Engineer: The surface to be covered lies on a bacterial BlaI/MecI/CopY family transcriptional regulator, and takes in helices, loops and strands rich in arginine and lysine. The binder is a three-helix miniprotein of 89 residues.

Target: MPRSDDPPPLHELESLVMEEVWSQGQATVREVLSALNDGEKVRAYTTVMTIMTRLEAKGLLTRERRGKTDIYKPVMSREQYLSARAESEVEALVSEFGDIALAQFAERVGKLDTRRLDALRKLAARD

Starting binder: SRKERLKRRYRELAAQADAIEEKIIAVQDRMDAIEDDPDGDQDELAALAVELDALMDARDATWDKMDAVLEGFASDDDMFDFLDEFDAQ

Predicted structure:
Amino acid sequence: MPRSDDPPPLHELESLVMEEVWSQGQATVREVLSALNDGEKVRAYTTVMTIMTRLEAKGLLTRERRGKTDIYKPVMSREQYLSARAESEVEALVSEFGDIALAQFAERVGKLDTRRLDALRKLAARD
Amino acid sequence: SRKERLKRRYRELAAQADAIEEKIIAVQDRMDAIEDDPDGDQDELAALAVELDALMDARDATWDKMDAVLEGFASDDDMFDFLDEFDAQ
Repeated sequence: MPRSDDPPPLHELESLVMEEVWSQGQATVREVLSALNDGEKVRAYTTVMTIMTRLEAKGLLTRERRGKTDIYKPVMSREQYLSARAESEVEALVSEFGDIALAQFAERVGKLDTRRLDALRKLAARD
Repeated sequence: SRKERLKRRYRELAAQADAIEEKIIAVQDRMDAIEDDPDGDQDELAALAVELDALMDARDATWDKMDAVLEGFASDDDMFDFLDEFDAQ
């Protein structure tokens, strides 16, 4: 299948909303609003609702009517999203710069200490 | 300007959505009270469920219009700048 299904990059506010939904596992608009408003910047209910609707349209959330309310769930895990985004960005760099990009990655990996290298190998092996 | 017309339209729709949301909360609360009562009026509960569904449809329609207004901004940066402005109100 083509990679047209790769998840899109997110604006800062969209990322904050997704982090809350991933953290809670599933959430209503009110629950996300409450979590975001514990921070320094207060968001309107309408803003959070509009962002969650946009994230649904982008394919990152699904909405499920449960009784008298709507529950949003993430389409993919946080790890799956980050892995897909990282893969897409690496592919873009390789497409633009070819083997030069790969050589730069190999050079930097070769300079990592053993602890960092072991951690990196574990992340790569989980794919 | 076009940007200012988009902002005004969004605020108008947001006020409409807020009004609908108040009605939804009231209906939900009444339905919860009936459901918790062993002698609760089941005819009233059924009527409230129909009303709730209609209110949620109206809210969804308003949300769709709000999304369309936001899509009218020249860029995502302009849209998110406006949302920061809206929240500061």

Analyst: Every structure and binding outcome here is a prediction, with no measured affinity behind it.

Engineer: The starting binder is our working design. Its Glu21, on helix 1, just grazes the target's Tyr45. Is the Glu21His mutant a weaker or stronger partner?

Analyst: Apparently neither, as modelled, so the working design stays. The histidine rests against Tyr45 and hydrogen-bonds to the target's Arg30. The binder's Arg59 also comes near the target's Arg63, and that repulsion may offset the new contacts.

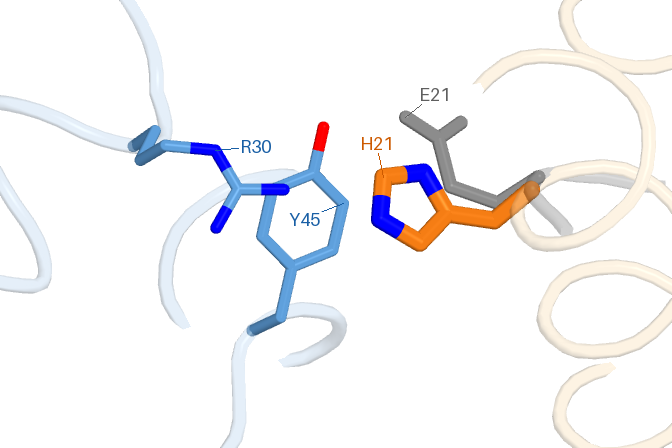
Glu21His beside target Arg30 and Tyr45, with the old side chain gray, the new one orange and target residues blue. In every panel, a dashed line is a polar contact in that particular model; the text counts only contacts that most of the models share.

Engineer: Phe80, on binder helix 3, nestles among the target's His11, Leu13, Glu14 and Ile51. Does Phe80Ile weaken or strengthen the association?

Analyst: Weakens it, in the prediction. Isoleucine reaches only His11, which the binder's Asp76 now touches too. Although hydrophobic, the shorter, branched side chain probably cannot span the patch that the ring covers.

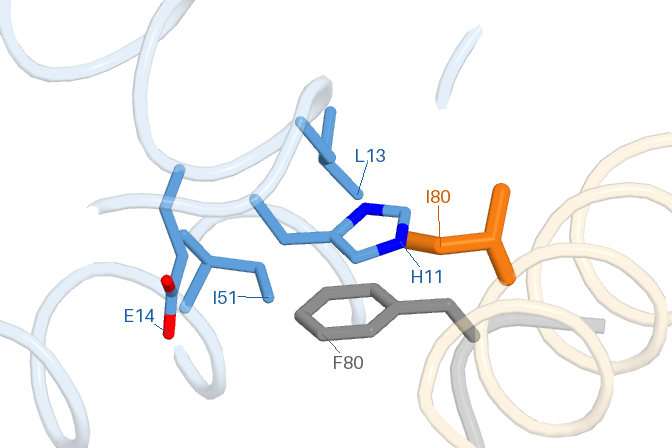
Phe80Ile with target His11, Leu13, Glu14 and Ile51.

Engineer: Asp76, on the same helix, forms a salt bridge with the target's Arg54. Is the binder improved by Asp76Ala?

Analyst: It appears not; predicted binding hardly changes. Alanine makes no lasting contact. Elsewhere, binder Arg59 loses its bridge to target Asp70, while binder Met56 meets target Lys68. The Asp76 bridge seems dispensable, perhaps because the binder's Glu71 also pairs with Arg54.

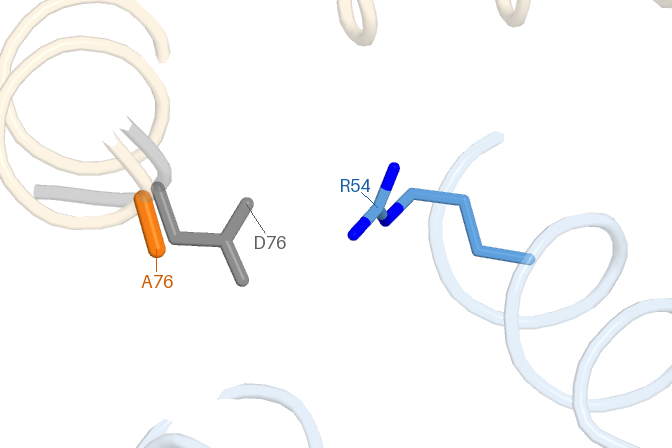
Asp76Ala with target Arg54.

Engineer: Phe80Thr replaces the ring lying against the target's His11, Leu13, Glu14 and Ile51. Is that a gain, a loss or neutral for binding?

Analyst: A predicted loss. Threonine holds none of those contacts, though binder Asp76 again touches His11. It is probably too small and polar to stand in for phenylalanine.

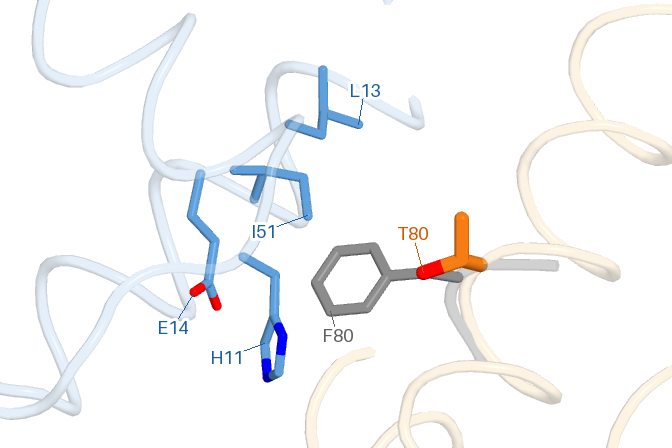
Phe80Thr with target His11, Leu13, Glu14 and Ile51.

Engineer: One turn along helix 3, Leu83 sits against the target's Thr47. Is the Leu83Ser mutant a weaker or stronger partner?

Analyst: Much weaker, the prediction suggests. Serine only brushes the target's Leu13 and Thr47, and the binder's Phe80 loses touch with Leu13. Leucine may both fill space and help seat the neighbouring ring.

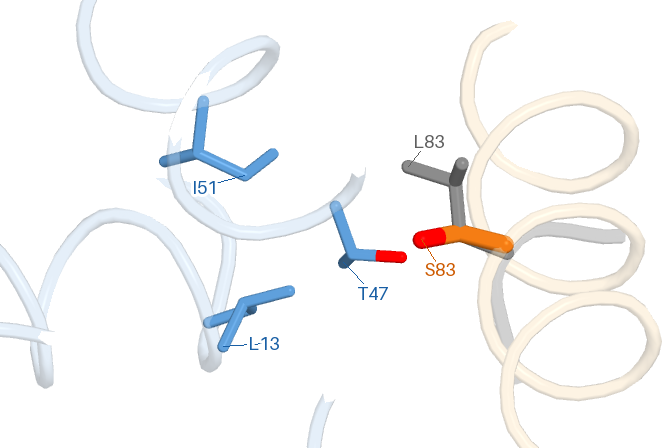
Leu83Ser with target Leu13, Thr47 and Ile51.

Engineer: Glu21Lys reverses the charge on the residue that skims the target's Tyr45. Does it weaken or strengthen the association?

Analyst: It is predicted to do neither, so we keep the starting binder. Lysine lies against Tyr45, and binder Arg59 again approaches target Arg63. With glutamate, histidine and lysine faring alike, this position seems tolerant.

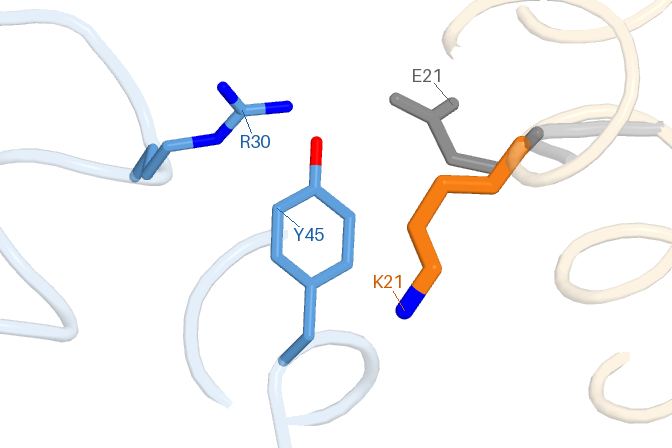
Glu21Lys with target Arg30 and Tyr45.

Engineer: Met31 on helix 1 touches the target's Lys68, and Glu71 on helix 2 pairs with its Arg54. Is the binder improved by Met31Lys + Glu71Asp?

Analyst: It appears so; predicted binding is better, and this becomes the working design. Asp71 keeps the salt bridge, while Lys31 has no stable partner. Binder Trp63 gains contact with target Tyr45, but binder Tyr10 loses its hydrogen bond to target Thr50, and binder Gln28 lets go of Lys68. These contacts don't readily explain the gain, and neither mutation can be credited alone.

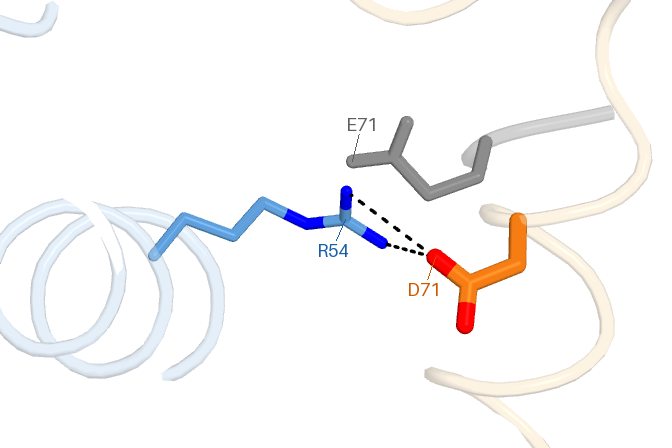
Glu71Asp with target Arg54.

Engineer: In this working design, Met79 on helix 3 leans on the target's Arg54, and Phe80 on its His11, Glu14 and Ile51. How would you label Met79Gln + Phe80Thr: gain, loss or neutral?

Analyst: A large predicted loss. The mutant cannot be placed reliably on the target, so its contacts are unknown. Phe80Thr is already harmful alone in the starting binder, and making its neighbour polar may remove further packing.

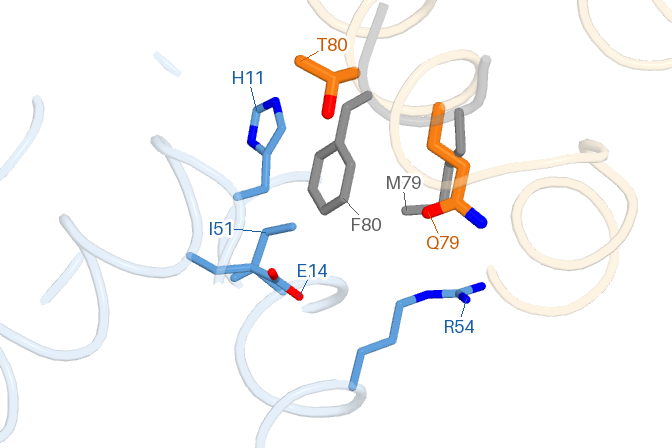
Met79Gln + Phe80Thr laid onto the earlier design's pose, with target His11, Glu14, Ile51 and Arg54.

Engineer: Asp67 on helix 2 bridges to the target's Arg54, and Phe86 on helix 3 covers its Ala44. Is the Asp67Gln + Phe86His mutant a weaker or stronger partner?

Analyst: Weaker, as computed. Gln67 gives up the salt bridge and lies against the target's Met49, while His86 makes no persistent contact. Losing the charge pair, the nonpolar cover on Ala44, or both could be responsible.

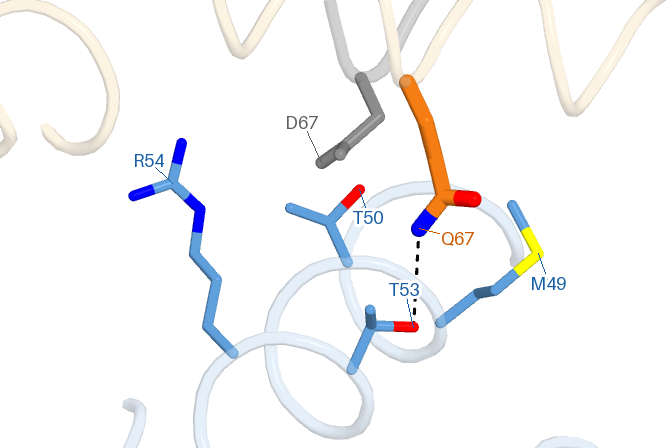
Asp67Gln with target Met49, Thr50, Thr53 and Arg54.

Engineer: Leu83Met exchanges the leucine on the target's Thr47 for another hydrophobic residue. Does it weaken or strengthen the association?

Analyst: Weakens it greatly, in the prediction. Yet methionine touches the target's Thr50 and Ile51 as well as Thr47, so the contacts don't account for the result. Possibly the site suits leucine's compact, branched shape better than a long, flexible chain.

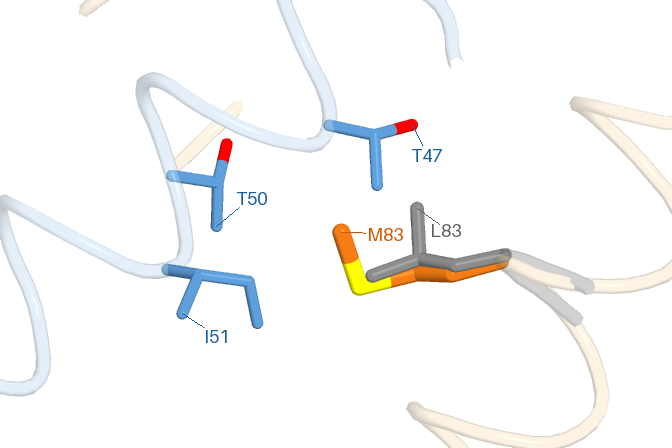
Leu83Met with target Thr47, Thr50 and Ile51.

Engineer: Met79Asn + Leu83His changes residues resting on the target's Arg54 and Thr47, respectively. Is the binder improved?

Analyst: It appears not; predicted binding worsens sharply, and no dependable arrangement of the complex emerges. Both replacements are more polar, which probably erodes the hydrophobic face of helix 3, though their effects can't be separated.

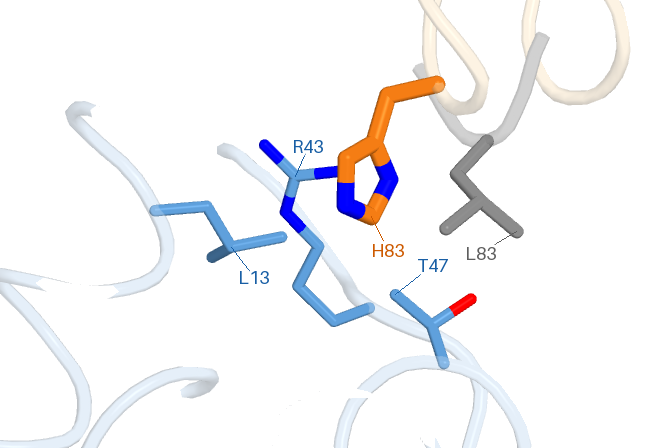
Leu83His laid onto the earlier design's pose, with target Leu13, Arg43 and Thr47.

Engineer: Phe80Pro puts proline where the ring meets the target's His11, Glu14 and Ile51. Gain, loss or neutral?

Analyst: A large loss in modelled binding. Proline has no steady partner, and other binder residues rearrange: Met79 moves from target Arg54 to His11, Asp67 and Leu70 settle against Arg54, Trp63 leaves target Tyr45, and Met66 leaves target Thr46. Besides removing the ring, proline may distort the helix, since it lacks a backbone amide hydrogen.

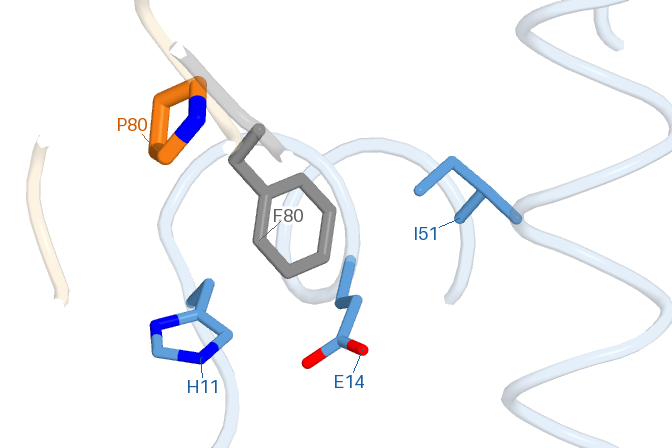
Phe80Pro with target His11, Glu14 and Ile51.

Engineer: Leu70 on helix 2 lies against the target's Thr50, and Phe80 against that same His11 patch. Is the Leu70Ser + Phe80Thr mutant a weaker or stronger partner?

Analyst: Far weaker, by prediction. Ser70 scarcely reaches Thr50, and Thr80 disengages. Binder Asp67 loses its bridge to target Arg54, and binder Asp76 nears the like-charged target Glu14. New hydrogen bonds from binder Tyr10 to the target's Thr50 and Thr46 backbone apparently cannot make up for the lost packing.

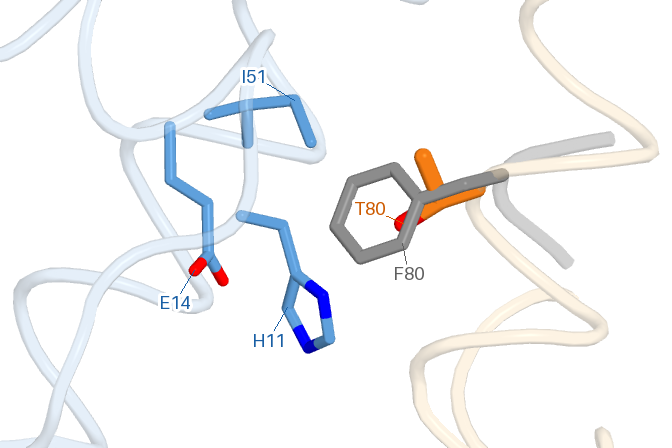
Phe80Thr with target His11, Glu14 and Ile51.

Engineer: Asp57 on helix 2 has no regular contact with the target, while Leu83 touches its Thr47. Does Asp57Asn + Leu83Pro weaken or strengthen the association?

Analyst: It is predicted to weaken it severely, leaving no trustworthy bound structure. A proline within helix 3, at an already sensitive position, is the likelier cause, but neither mutation is seen alone.

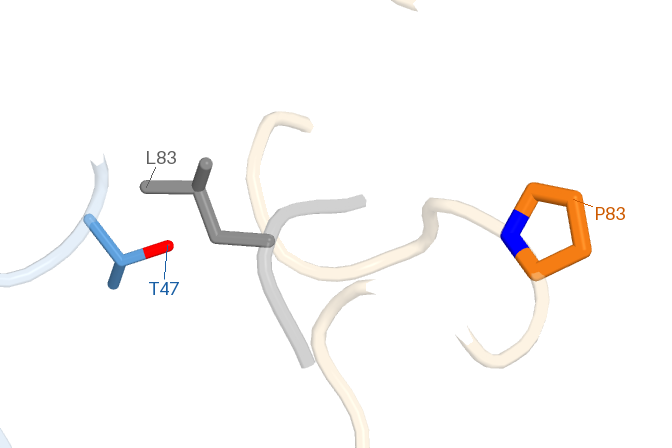
Leu83Pro laid onto the earlier design's pose, with target Thr47.

Engineer: Now take Phe80Ile in the current working design, where the ring contacts the target's His11, Glu14 and Ile51. Is this binder improved?

Analyst: It appears not; computed binding is far worse. Isoleucine again keeps only His11, and binder Met66 loses target Thr46. In both backgrounds, hydrophobicity alone seems no substitute for the ring's reach and flat shape.

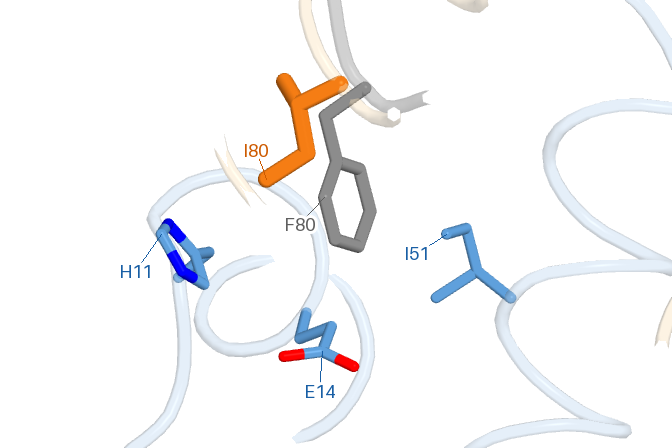
Phe80Ile with target His11, Glu14 and Ile51.

Engineer: Tyr10 on helix 1 lightly touches the target's Thr46, and Asp84 on helix 3 pairs with its Arg43. Is Tyr10His + Asp84Pro a gain, a loss or neutral?

Analyst: A large predicted loss, with the binder's placement too uncertain to read contacts from. Proline removes the charge facing Arg43 and may bend helix 3, though a contribution from His10 can't be excluded.

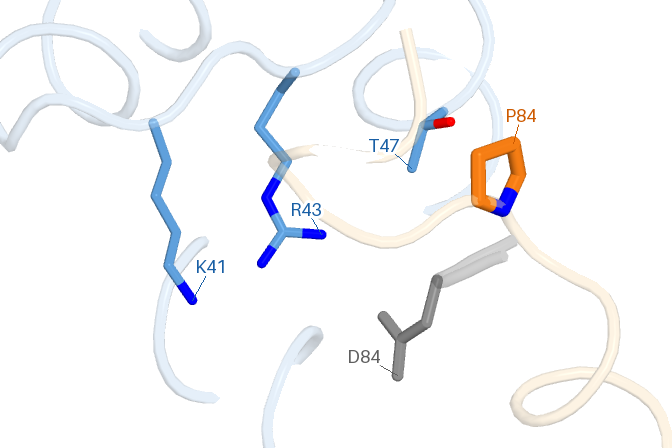
Asp84Pro with target Lys41, Arg43 and Thr47.

Engineer: Leu70Gly + Phe80Gln replaces the leucine on the target's Thr50 and the ring on its His11, Glu14 and Ile51. A weaker or stronger partner?

Analyst: It is expected to be much weaker, and no convincing binding mode appears. The pair strips nonpolar bulk from helices 2 and 3, and the flexible glycine may also loosen helix 2.

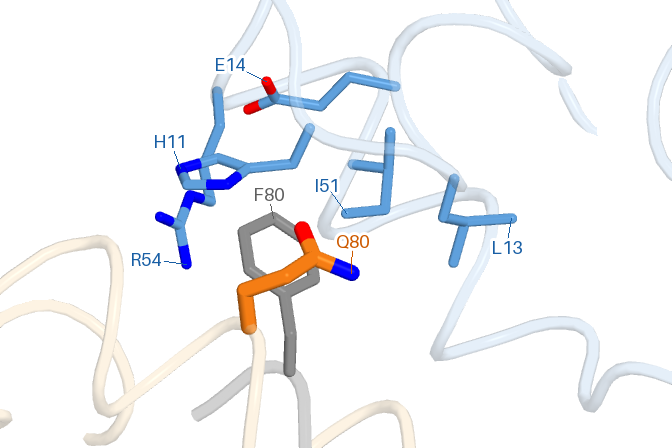
Phe80Gln with target His11, Leu13, Glu14, Ile51 and Arg54.

Engineer: Trp63, on helix 2, spreads over the target's Tyr45, Thr46 and Met49. Does Trp63Ile weaken or strengthen the association?

Analyst: Strengthens it, in the prediction, and this becomes the working design. Isoleucine keeps only Met49. However, binder Glu21 now bridges to target Arg30 and rests on Tyr45, and binder Gln28 regains target Lys68, although binder Leu83 leaves target Thr47. The smaller side chain may let helix 1 settle closer to the target.

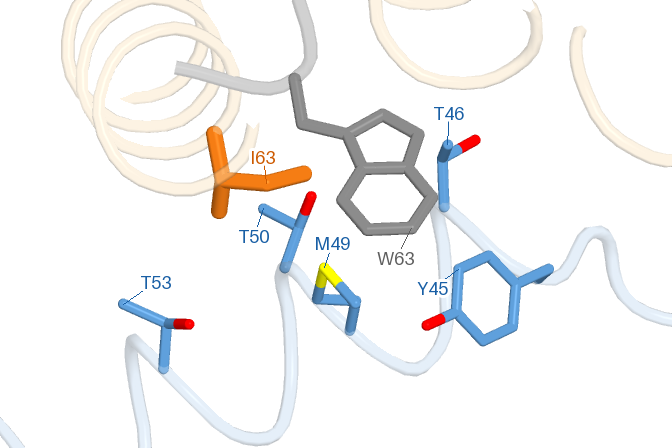
Trp63Ile with target Tyr45, Thr46, Met49, Thr50 and Thr53.

Engineer: Here Arg59 on helix 2 touches the target's Met49 and sits near its like-charged Arg65, while Phe80 contacts its His11, Leu13, Glu14 and Ile51. Is the binder improved by Arg59Leu + Phe80Asn?

Analyst: It appears not; predicted binding falls steeply. Leu59 finds the target's Tyr45, but Asn80 holds on to nothing. Binder Leu70 loses target Thr50 and Arg54, and binder Met79 also loses Arg54. Any relief from charge repulsion is probably outweighed by losing the ring, in line with the other Phe80 mutants.

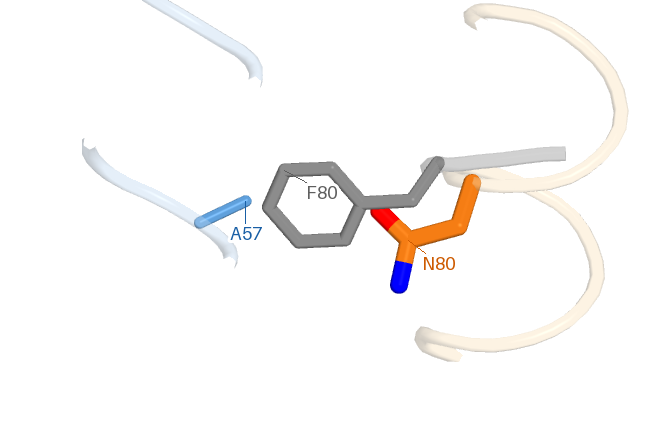
Phe80Asn with target Ala57, the old binder laid onto the new pose.

Engineer: Which design ranks best overall?

Analyst: The one carrying Met31Lys + Trp63Ile + Glu71Asp. It is predicted to bind far better than the starting binder, and its interface is modelled with confidence.

Its sequence: SRKERLKRRYRELAAQADAIEEKIIAVQDRKDAIEDDPDGDQDELAALAVELDALMDARDATIDKMDAVLDGFASDDDMFDFLDEFDAQ

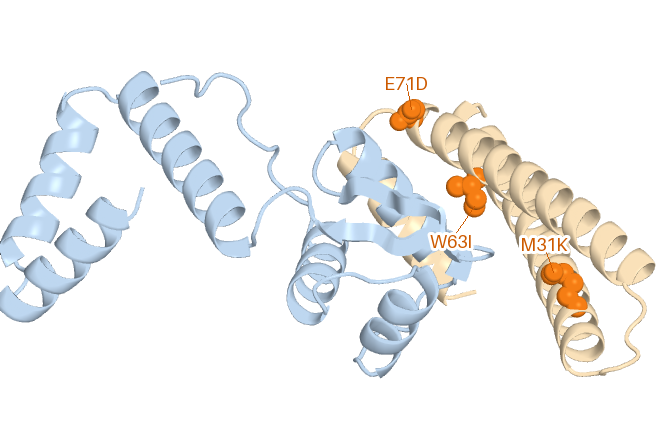
The whole final complex, with the target pale blue, the binder pale orange and side chains that differ from the start as orange spheres.

Engineer: So what does this target want from a binder?

Analyst: Above all, the predictions favor an intact helix 3 with phenylalanine at 80, spanning the target's His11, Leu13, Glu14 and Ile51. They also favor leucine at 83 over serine or methionine, even though its Thr47 contact is absent from the final complex. At 63 they prefer isoleucine to tryptophan against the target's Met49. The binder's Leu70, Met79 and Phe86 add nonpolar packing, although the evidence for each comes only from paired mutations.

Around that core, the favored design meets positive target residues with acidic side chains: Asp67 and Asp71 at the target's Arg54, Asp84 at its Lys41 and Arg43, and Asp87 at Arg43. Binder positions 21 and 76 look more forgiving. The predictions argue against smaller or polar residues at 80, prolines in helix 3, and assuming that a side chain with more contacts will bind more tightly.